A protein surface made of β-strands and short loops poses an awkward chemical problem. Greasy side chains lie next to charged ones, and backbone groups are already comfortably bonded to water. A binder has to cover the grease while compensating every polar group it buries. Our example is a bacterial protein containing the N-terminal domain of the ATP synthase F1 delta/epsilon subunit, and the binder is a 121-residue nanobody. Every structure and binding effect here, however plausible, is computed rather than measured.

The target sequence: MGMKVKIVSPSKKIFEGEAVSLLVNTEVGETEILEKHAKLMAIIKGKIKIKEQNGNENIFELKDKKGLIQVDNQEITIFVM

The starting nanobody: QVQLQESGGGLVQAGGSLRLSCAASGRTFSIQVFGWFRQAPGTEREFVAAINWKSGLTYYADSVKGRFTISIDKAKNTVYLQMNSLKPEDTAVYYCAAYALEGGYSYKKYWGQGTQVTVSS

This is the structural model for those sequences.
């Protein structure tokens, strides 16, 4: 059981999978999103760290771009801008 | 495809208000998020506000929180930006944007033509 995470860009799907935690950087600083996090929409920058149930960690760099994250229950979509 | 048309820009005194409109037409059923961006001369286009079409969840840039309100009228396929307590630094071309998922693999971002907002001191 986990969160369904999708990271998409205008040209391709960057990631789709399940995560037990998602670490992002919002305007208020580093924000960790766990299962049953409240609904959230925010602009994010920098690194996106995805921790999977098997212990794997995936890091995606936004570099000079920003992302728009939407958290709704256990579904998370990040639009890379 | 999706077409976006902004309106409502103009010249206003500092402290005044304007309401921008963005009418969407075409294949609008795939749109997830509407947004407003702005660009002043010599700067990058910056985020202003966004609204999730279905849930109504909103998000604002710090520089406009408490002064600007994004809203939607689903019957008219229109998103609005109510701009109150305007400041000279709000002077910019304002662009409507729409984020539409395509086939579940990527998204397409659509832009309007822009509408000029000029706030005099």
């Amino acid at each position: 059981m986990g969160m369904k995470v999708k990271i998409v860009s205008p040209s391709k799907k960057i990631f789709e999978g399940e995560a037990v935690s998602l670490l992002v950087n919002t305007e208020v600083g580093e924000t960790e999103i766990l299962e049953k996090h409240a609904k959230l929409m925010a602009i994010i920058k920098g690194k996106i760290k995805i921790k999977e149930q098997n212990g794997n960690e995936n890091i995606f760099e936004l570099k000079d771009k920003k992302g728009l994250i939407q958290v709704d229950n256990q579904e998370i979509t990040i639009f890379v801008m | 495809q999706v077409q976006l048309q902004e309106s409502g820009g103009g010249l206003v005194q500092a402290g005044g208000s304007l309401r921008l409109s963005c009418a969407a037409s075409g294949r609008t059923f795939s749109i997830q998020v509407f947004g407003w961006f702005r660009q002043a001369p010599g700067t990058e286009r910056e985020f202003v506000a966004a609204i999730n079409w279905k849930s109504g969840l909103t998000y604002y840039a710090d520089s406009v929180k408490g002064r600007f309100t994004i809203s939607i009228d689903k019957a008219k396929n229109t998103v609005y930006l109510q701009m109150n307590s305007l400041k000279p630094e709000d002077t910019a071309v304002y662009y409507c944007a729409a984020y539409a998922l395509e086939g579940g693999y990527s998204y397409k971002k659509y832009w309007g033509q822009g509408t000029q907002v000029t706030v005099s001191s």

Residues are numbered sequentially along each chain, without any antibody numbering scheme. Each trial mutates the best design so far, which we call the template. The first template is the starting nanobody, and the model cannot place it reliably on the target.

Trial 1 is G104D/Y105R, which puts opposite charges side by side in the binder's CDR3 loop. With the template unplaced, neither old residue has known contacts. Our model suggests that the pair does not appreciably affect recognition of the target, so the template stays. D104 and R105 both make backbone-mediated hydrogen bonds with target K13, but D104 also sits near the like-charged target E16. That repulsion may offset whatever the bonds provide.

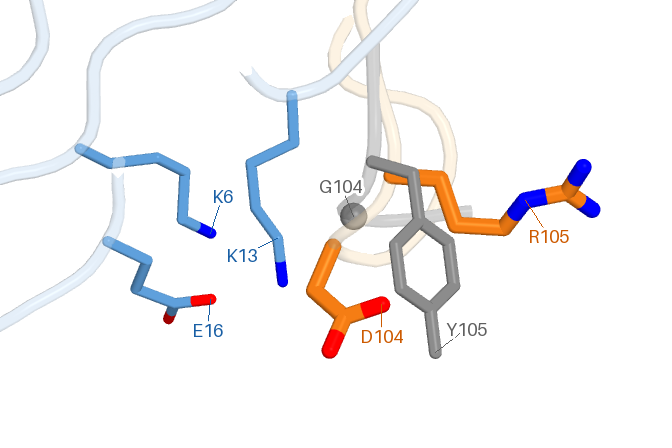
G104D/Y105R beside target K6, K13 and E16, with old side chains in gray, new ones in orange and target residues in blue. These views use one predicted model apiece and draw its polar contacts as dashes; the text counts only contacts that most of the models share.

Trial 2 takes G104D alone, again replacing a glycine with no established partner. The model says this leaves the interface about as strong as before, and the mutation is not kept. D104 only grazes target K13. An acid near a lysine looks attractive, but probably earns little unless the two actually pair.

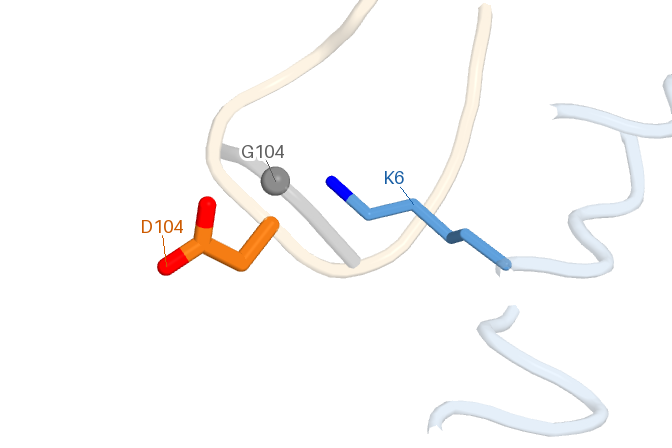
G104D, shown with target K6.

Trial 3, L101I, moves the branch point of a hydrophobic CDR3 side chain whose contacts are still unknown. When it is introduced, the predicted complex is much the same in strength, and the template is unchanged. I101 rests against target F79. That is a sensible nonpolar match, but presumably one that leucine could make equally well.

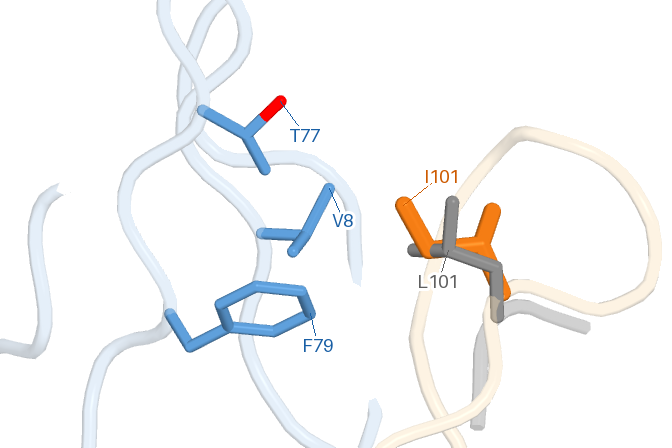
L101I near target V8, T77 and F79.

Trial 4, V33F/N52K, adds an aromatic ring to CDR1 and a positive charge to CDR2, where neither original residue can yet be assigned a partner. In comparison to the template, this binder shows a loss of predicted affinity and is dropped. It too lacks a reliable placement, so there are no contacts to explain the loss or apportion the blame.

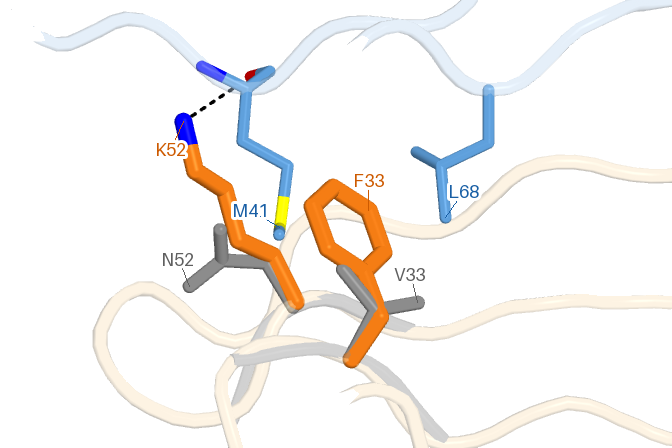
V33F/N52K near target M41 and L68, with the old binder laid onto the new pose.

Trial 5 is S55R, which swaps a small CDR2 serine, with no defined contacts, for a long cation. Our model suggests that it enhances recognition of the target, and it becomes the template. R55 lies against target K39 and D72 and forms a salt bridge with D72. Arginine's reach and its flat, hydrogen-bond-donating tip suit a carboxylate, and this pairing plausibly helps the nanobody settle into one orientation. We now have an interface to compare against.

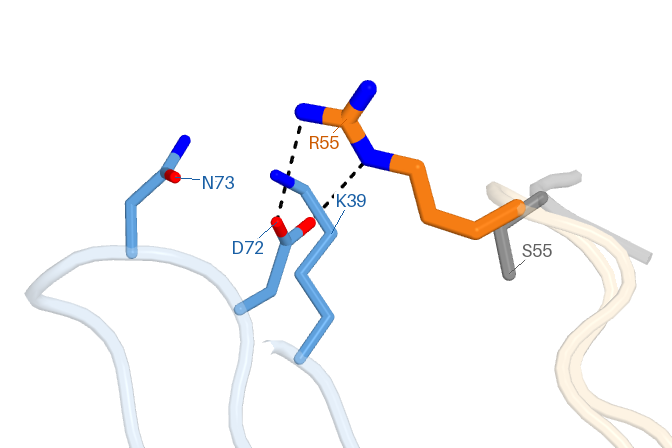
S55R with target K39, D72 and N73.

Trial 6, Y107A, removes a ring from CDR3. Y107 touches target V8, S9, P10, F79 and V80, makes a backbone-to-backbone hydrogen bond with S9, and also bonds to the backbone of V80. The model says alanine weakens the interface, so tyrosine stays. A107 reaches only V8 and S9, and both hydrogen bonds disappear. Binder S106 also loses target S11 and K12, although binder L101 picks up V8. Alanine has the same backbone atoms as tyrosine, so the loss of the S9 bond suggests that the ring helps hold this stretch of loop in position.

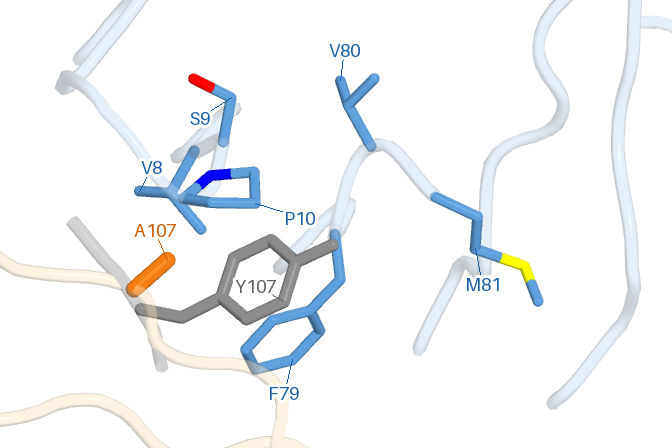
Y107A among target V8, S9, P10, F79, V80 and M81.

Trial 7 is Q32R/S106N. In CDR1, Q32 leans on target F79, while in CDR3, S106 touches target S11 and K12. When the pair is introduced, the modelled complex is tighter, and both mutations join the template. R32 keeps the F79 contact. N106 keeps S11 and K12, adds target P10 and hydrogen-bonds to its backbone. Asparagine's slightly longer reach seems well suited to this target loop, but arginine can also interact favorably with an aromatic ring, and the trial cannot separate their contributions.

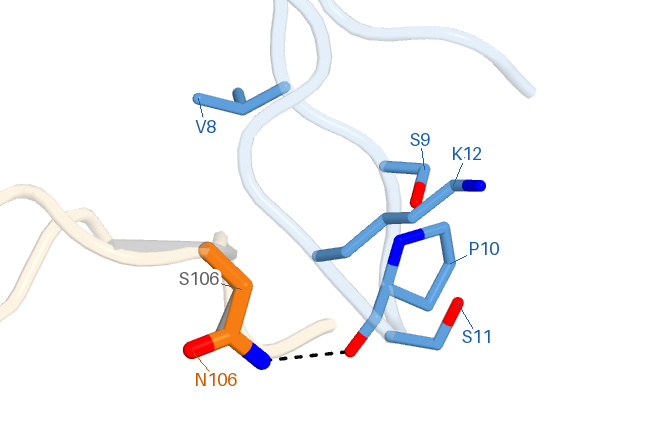
S106N alongside the target segment from V8 to K12.

Trial 8, R32Q/Y107I, restores the glutamine that lay on target F79 and replaces the tyrosine spanning target V8 to P10, F79 and V80. In comparison to the template, this binder shows a large loss of predicted affinity and is discarded. The model can no longer dock it convincingly. Q32 was compatible with a defined complex earlier, which casts suspicion on I107 without proving the case. Isoleucine is hydrophobic, but has neither tyrosine's flat shape nor its hydroxyl.

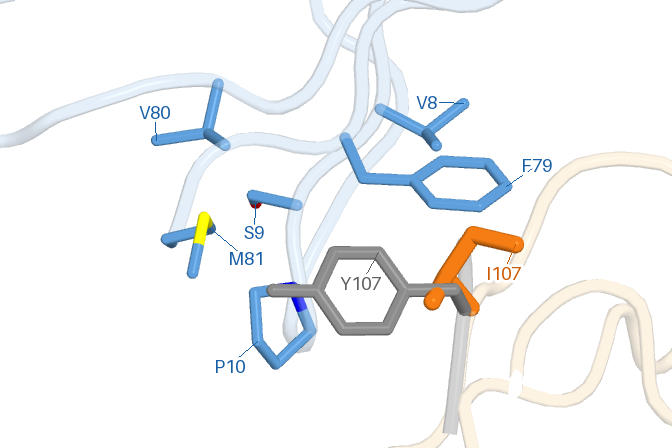
Y107I with target V8, S9, P10, F79, V80 and M81.

Trial 9 is L57K/Y105F. In CDR2, L57 sits against target K39 and L40, and in CDR3, Y105 shares a backbone hydrogen bond with target K13. Our model suggests that these mutations severely hinder recognition, so neither is kept. The variant has no dependable binding geometry. A lysine in place of a leucine next to target K39 could cause repulsion, though the missing hydroxyl at 105 may matter too.

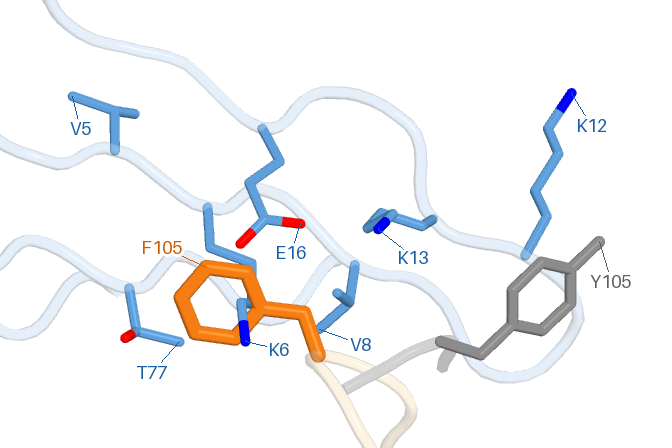
Y105F near target K6, V8, K12, K13 and E16, with the variant laid onto the earlier design's pose.

Trial 10, T58S/G104R, changes two residues on the fringe: T58 in CDR2 just brushes target M41, and G104 brushes target K13. The model says the pair greatly weakens the interface, and the template stands. S58 still skims M41, and R104 makes only glancing contact with target K6. Binder Y105 gains packing against K13, but binder R32 leaves F79, N106 loses its packing on P10, and the salt bridge from binder K54 to target D72 breaks. A bulky cation near target lysines might shift the whole nanobody, although T58S cannot be excluded. Lightly touching positions are not necessarily free to change.

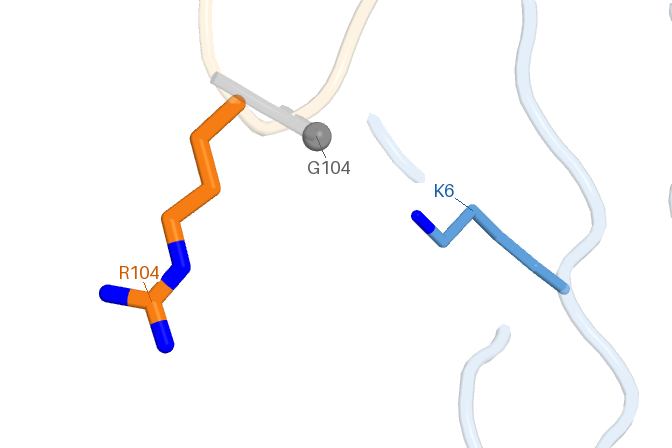
G104R next to target K6.

Trial 11 is N52L, replacing a CDR2 asparagine that lies against target M41. When it is introduced, the predicted complex is far weaker, so N52 remains. No trustworthy arrangement of the two proteins emerges. Leucine looks like a natural neighbor for methionine, but the result suggests that this position needs the amide's shape or hydrogen bonding. That would also fit trial 4, where lysine was part of an unfavorable pair.

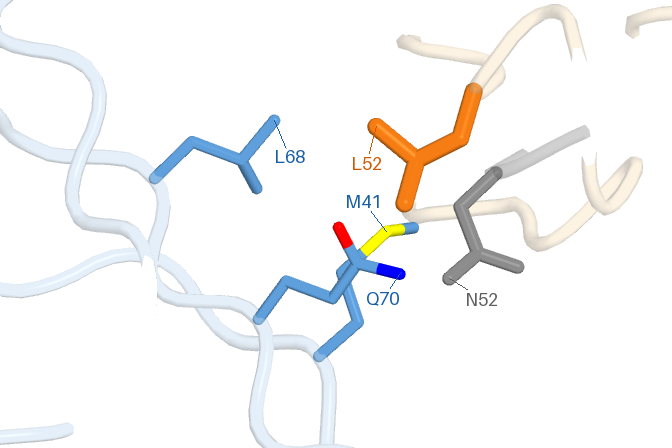
N52L with target M41, L68 and Q70.

Trial 12, Y105I/Y107R, replaces two CDR3 tyrosines: one bonded through its backbone to target K13, the other bonded to target S9 and V80 and covering the patch around them. In comparison to the template, this binder shows a steep drop in computed affinity and is set aside. Its position on the target becomes uncertain. Arginine is probably a poor occupant of the largely nonpolar space at 107, and isoleucine may also disturb the loop at 105.

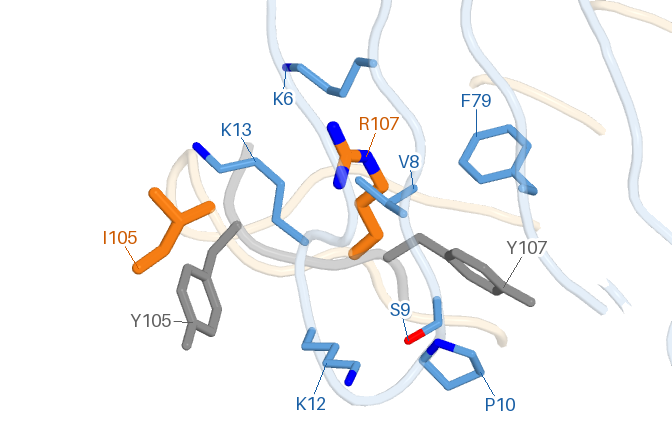
Y105I/Y107R near target V8, S9, P10, K13 and F79, with the variant laid onto the earlier design's pose.

Trial 13 is R55K/L101G. R55 touches target K39 and forms a salt bridge with D72, while L101 rests on target F79. Our model suggests that the pair strongly hinders recognition, and it goes no further. K55 keeps the salt bridge but loses K39, and G101 makes no lasting contact. Binder K54 loses its own bridge to D72, and L57 leaves target L40. Binder Y105 trades its backbone bond with target K13 for packing on K6 and K13 and a hydrogen bond to E16. Glycine may both uncover F79 and loosen CDR3, while lysine may be an incomplete substitute for arginine.

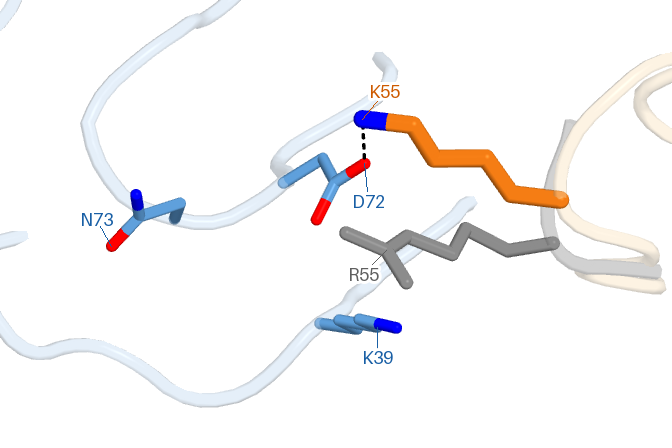
R55K with target K39, D72 and N73.

Trial 14, R55W/Y107E, changes both the arginine paired with target D72 and the tyrosine nestled against target P10 and F79. The model says this weakens the interface, so the template is retained. W55 still touches K39 and D72 but cannot form a salt bridge. E107 keeps much of tyrosine's packing and a bond to the V80 backbone, yet loses the bond to S9. Binder Y105 loses its backbone bond to K13 and N106 lets go of P10, while L101 gains target V8 and G104 bonds to target K6. The lost charge pair and an acid in greasy surroundings are both plausible costs.

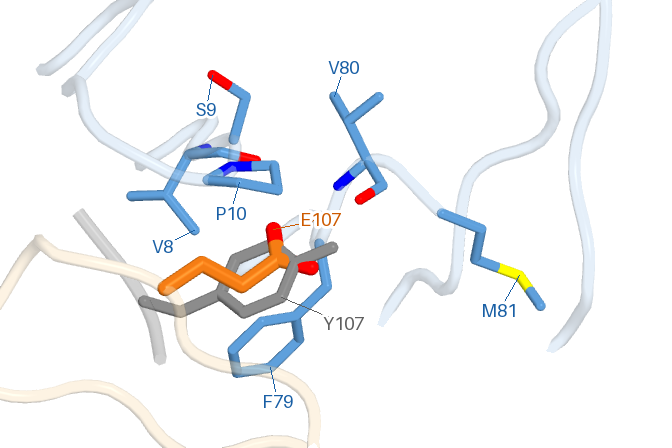
Y107E among target V8, S9, P10, F79, V80 and M81.

Trial 15 is K54R/Y99L. K54 in CDR2 forms a salt bridge with target D72, and Y99 in CDR3 covers target F79 and M81. When the pair is introduced, the modelled complex is weaker, and neither mutation is adopted. R54 pairs with target E75 instead, and L99 touches F79 but not M81. Either the change of acidic partner or the smaller hydrophobic footprint could be responsible.

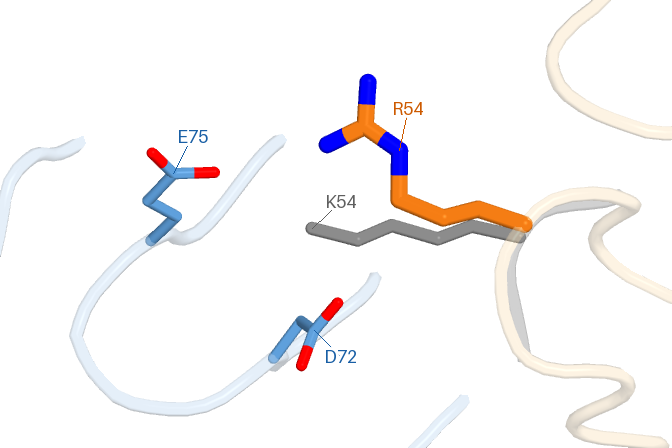
K54R with target D72 and E75.

Trial 16, Y99F/Y105Q, changes the tyrosine lying on target F79 and M81 and the one whose backbone bonds to target K13. In comparison to the template, this binder shows a large gain in predicted affinity and takes its place. F99 keeps F79 and M81 and adds target L68. Q105 preserves the backbone bond, adds another hydrogen bond to K13 and packs against it. Dropping a hydroxyl may let the ring at 99 settle into nonpolar surroundings, while glutamine's flexible, polar side chain suits a lysine. Neither was tried alone, so the credit belongs to the pair.

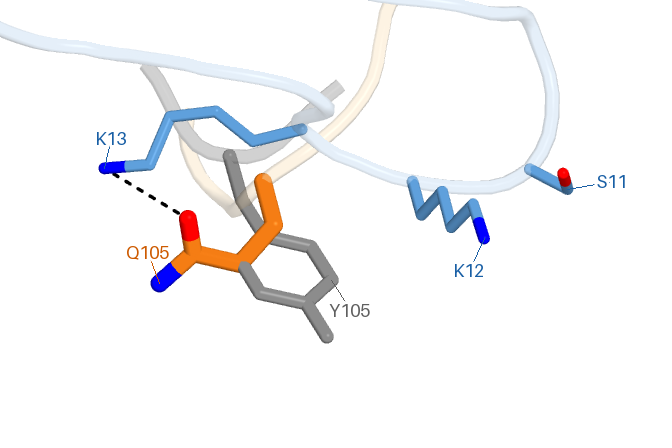
Y105Q beside target S11, K12 and K13.

That design is the best overall. It carries Q32R/S55R/Y99F/Y105Q/S106N, is predicted to bind far better than the starting nanobody, and has an interface the model places with confidence.

Its sequence: QVQLQESGGGLVQAGGSLRLSCAASGRTFSIRVFGWFRQAPGTEREFVAAINWKRGLTYYADSVKGRFTISIDKAKNTVYLQMNSLKPEDTAVYYCAAFALEGGQNYKKYWGQGTQVTVSS

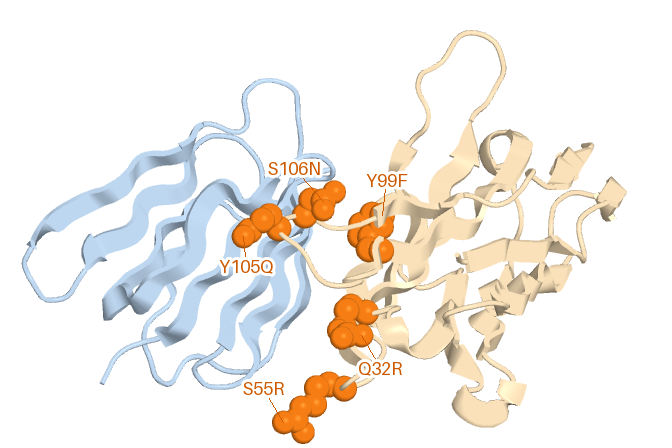
The final complex, with the target in pale blue, the binder in pale orange and side chains that differ from the start as orange spheres.

So what does this target want? The predictions favor nonpolar cover for target L68, F79 and M81, supplied by an aromatic ring at binder position 99, with V33, L101 and the side chain of R32 helping. They favor tyrosine at 107, which combines broad packing with hydrogen bonds to target S9 and V80. Next to it, amides at 105 and 106 complement target K13 and the P10 backbone.

In CDR2, the predictions favor K54 and R55 facing target D72, with R55 worthwhile even though it sits close to target K39. They also favor keeping leucine at 57 and asparagine at 52, which in the final model touches target M41 and hydrogen-bonds to Q70. Binder Y59 and the framework residues F47 and K65 extend the interface over target I43 and E27, though their importance is untested.

The clearest changes to avoid, on these predictions, are stripping the ring from 107 and putting leucine at 52. Evidence from paired mutations also argues for caution with positive charges at 57 and 104, near the target's lysines, and with shrinking the side chains at 99 and 101 that cover F79.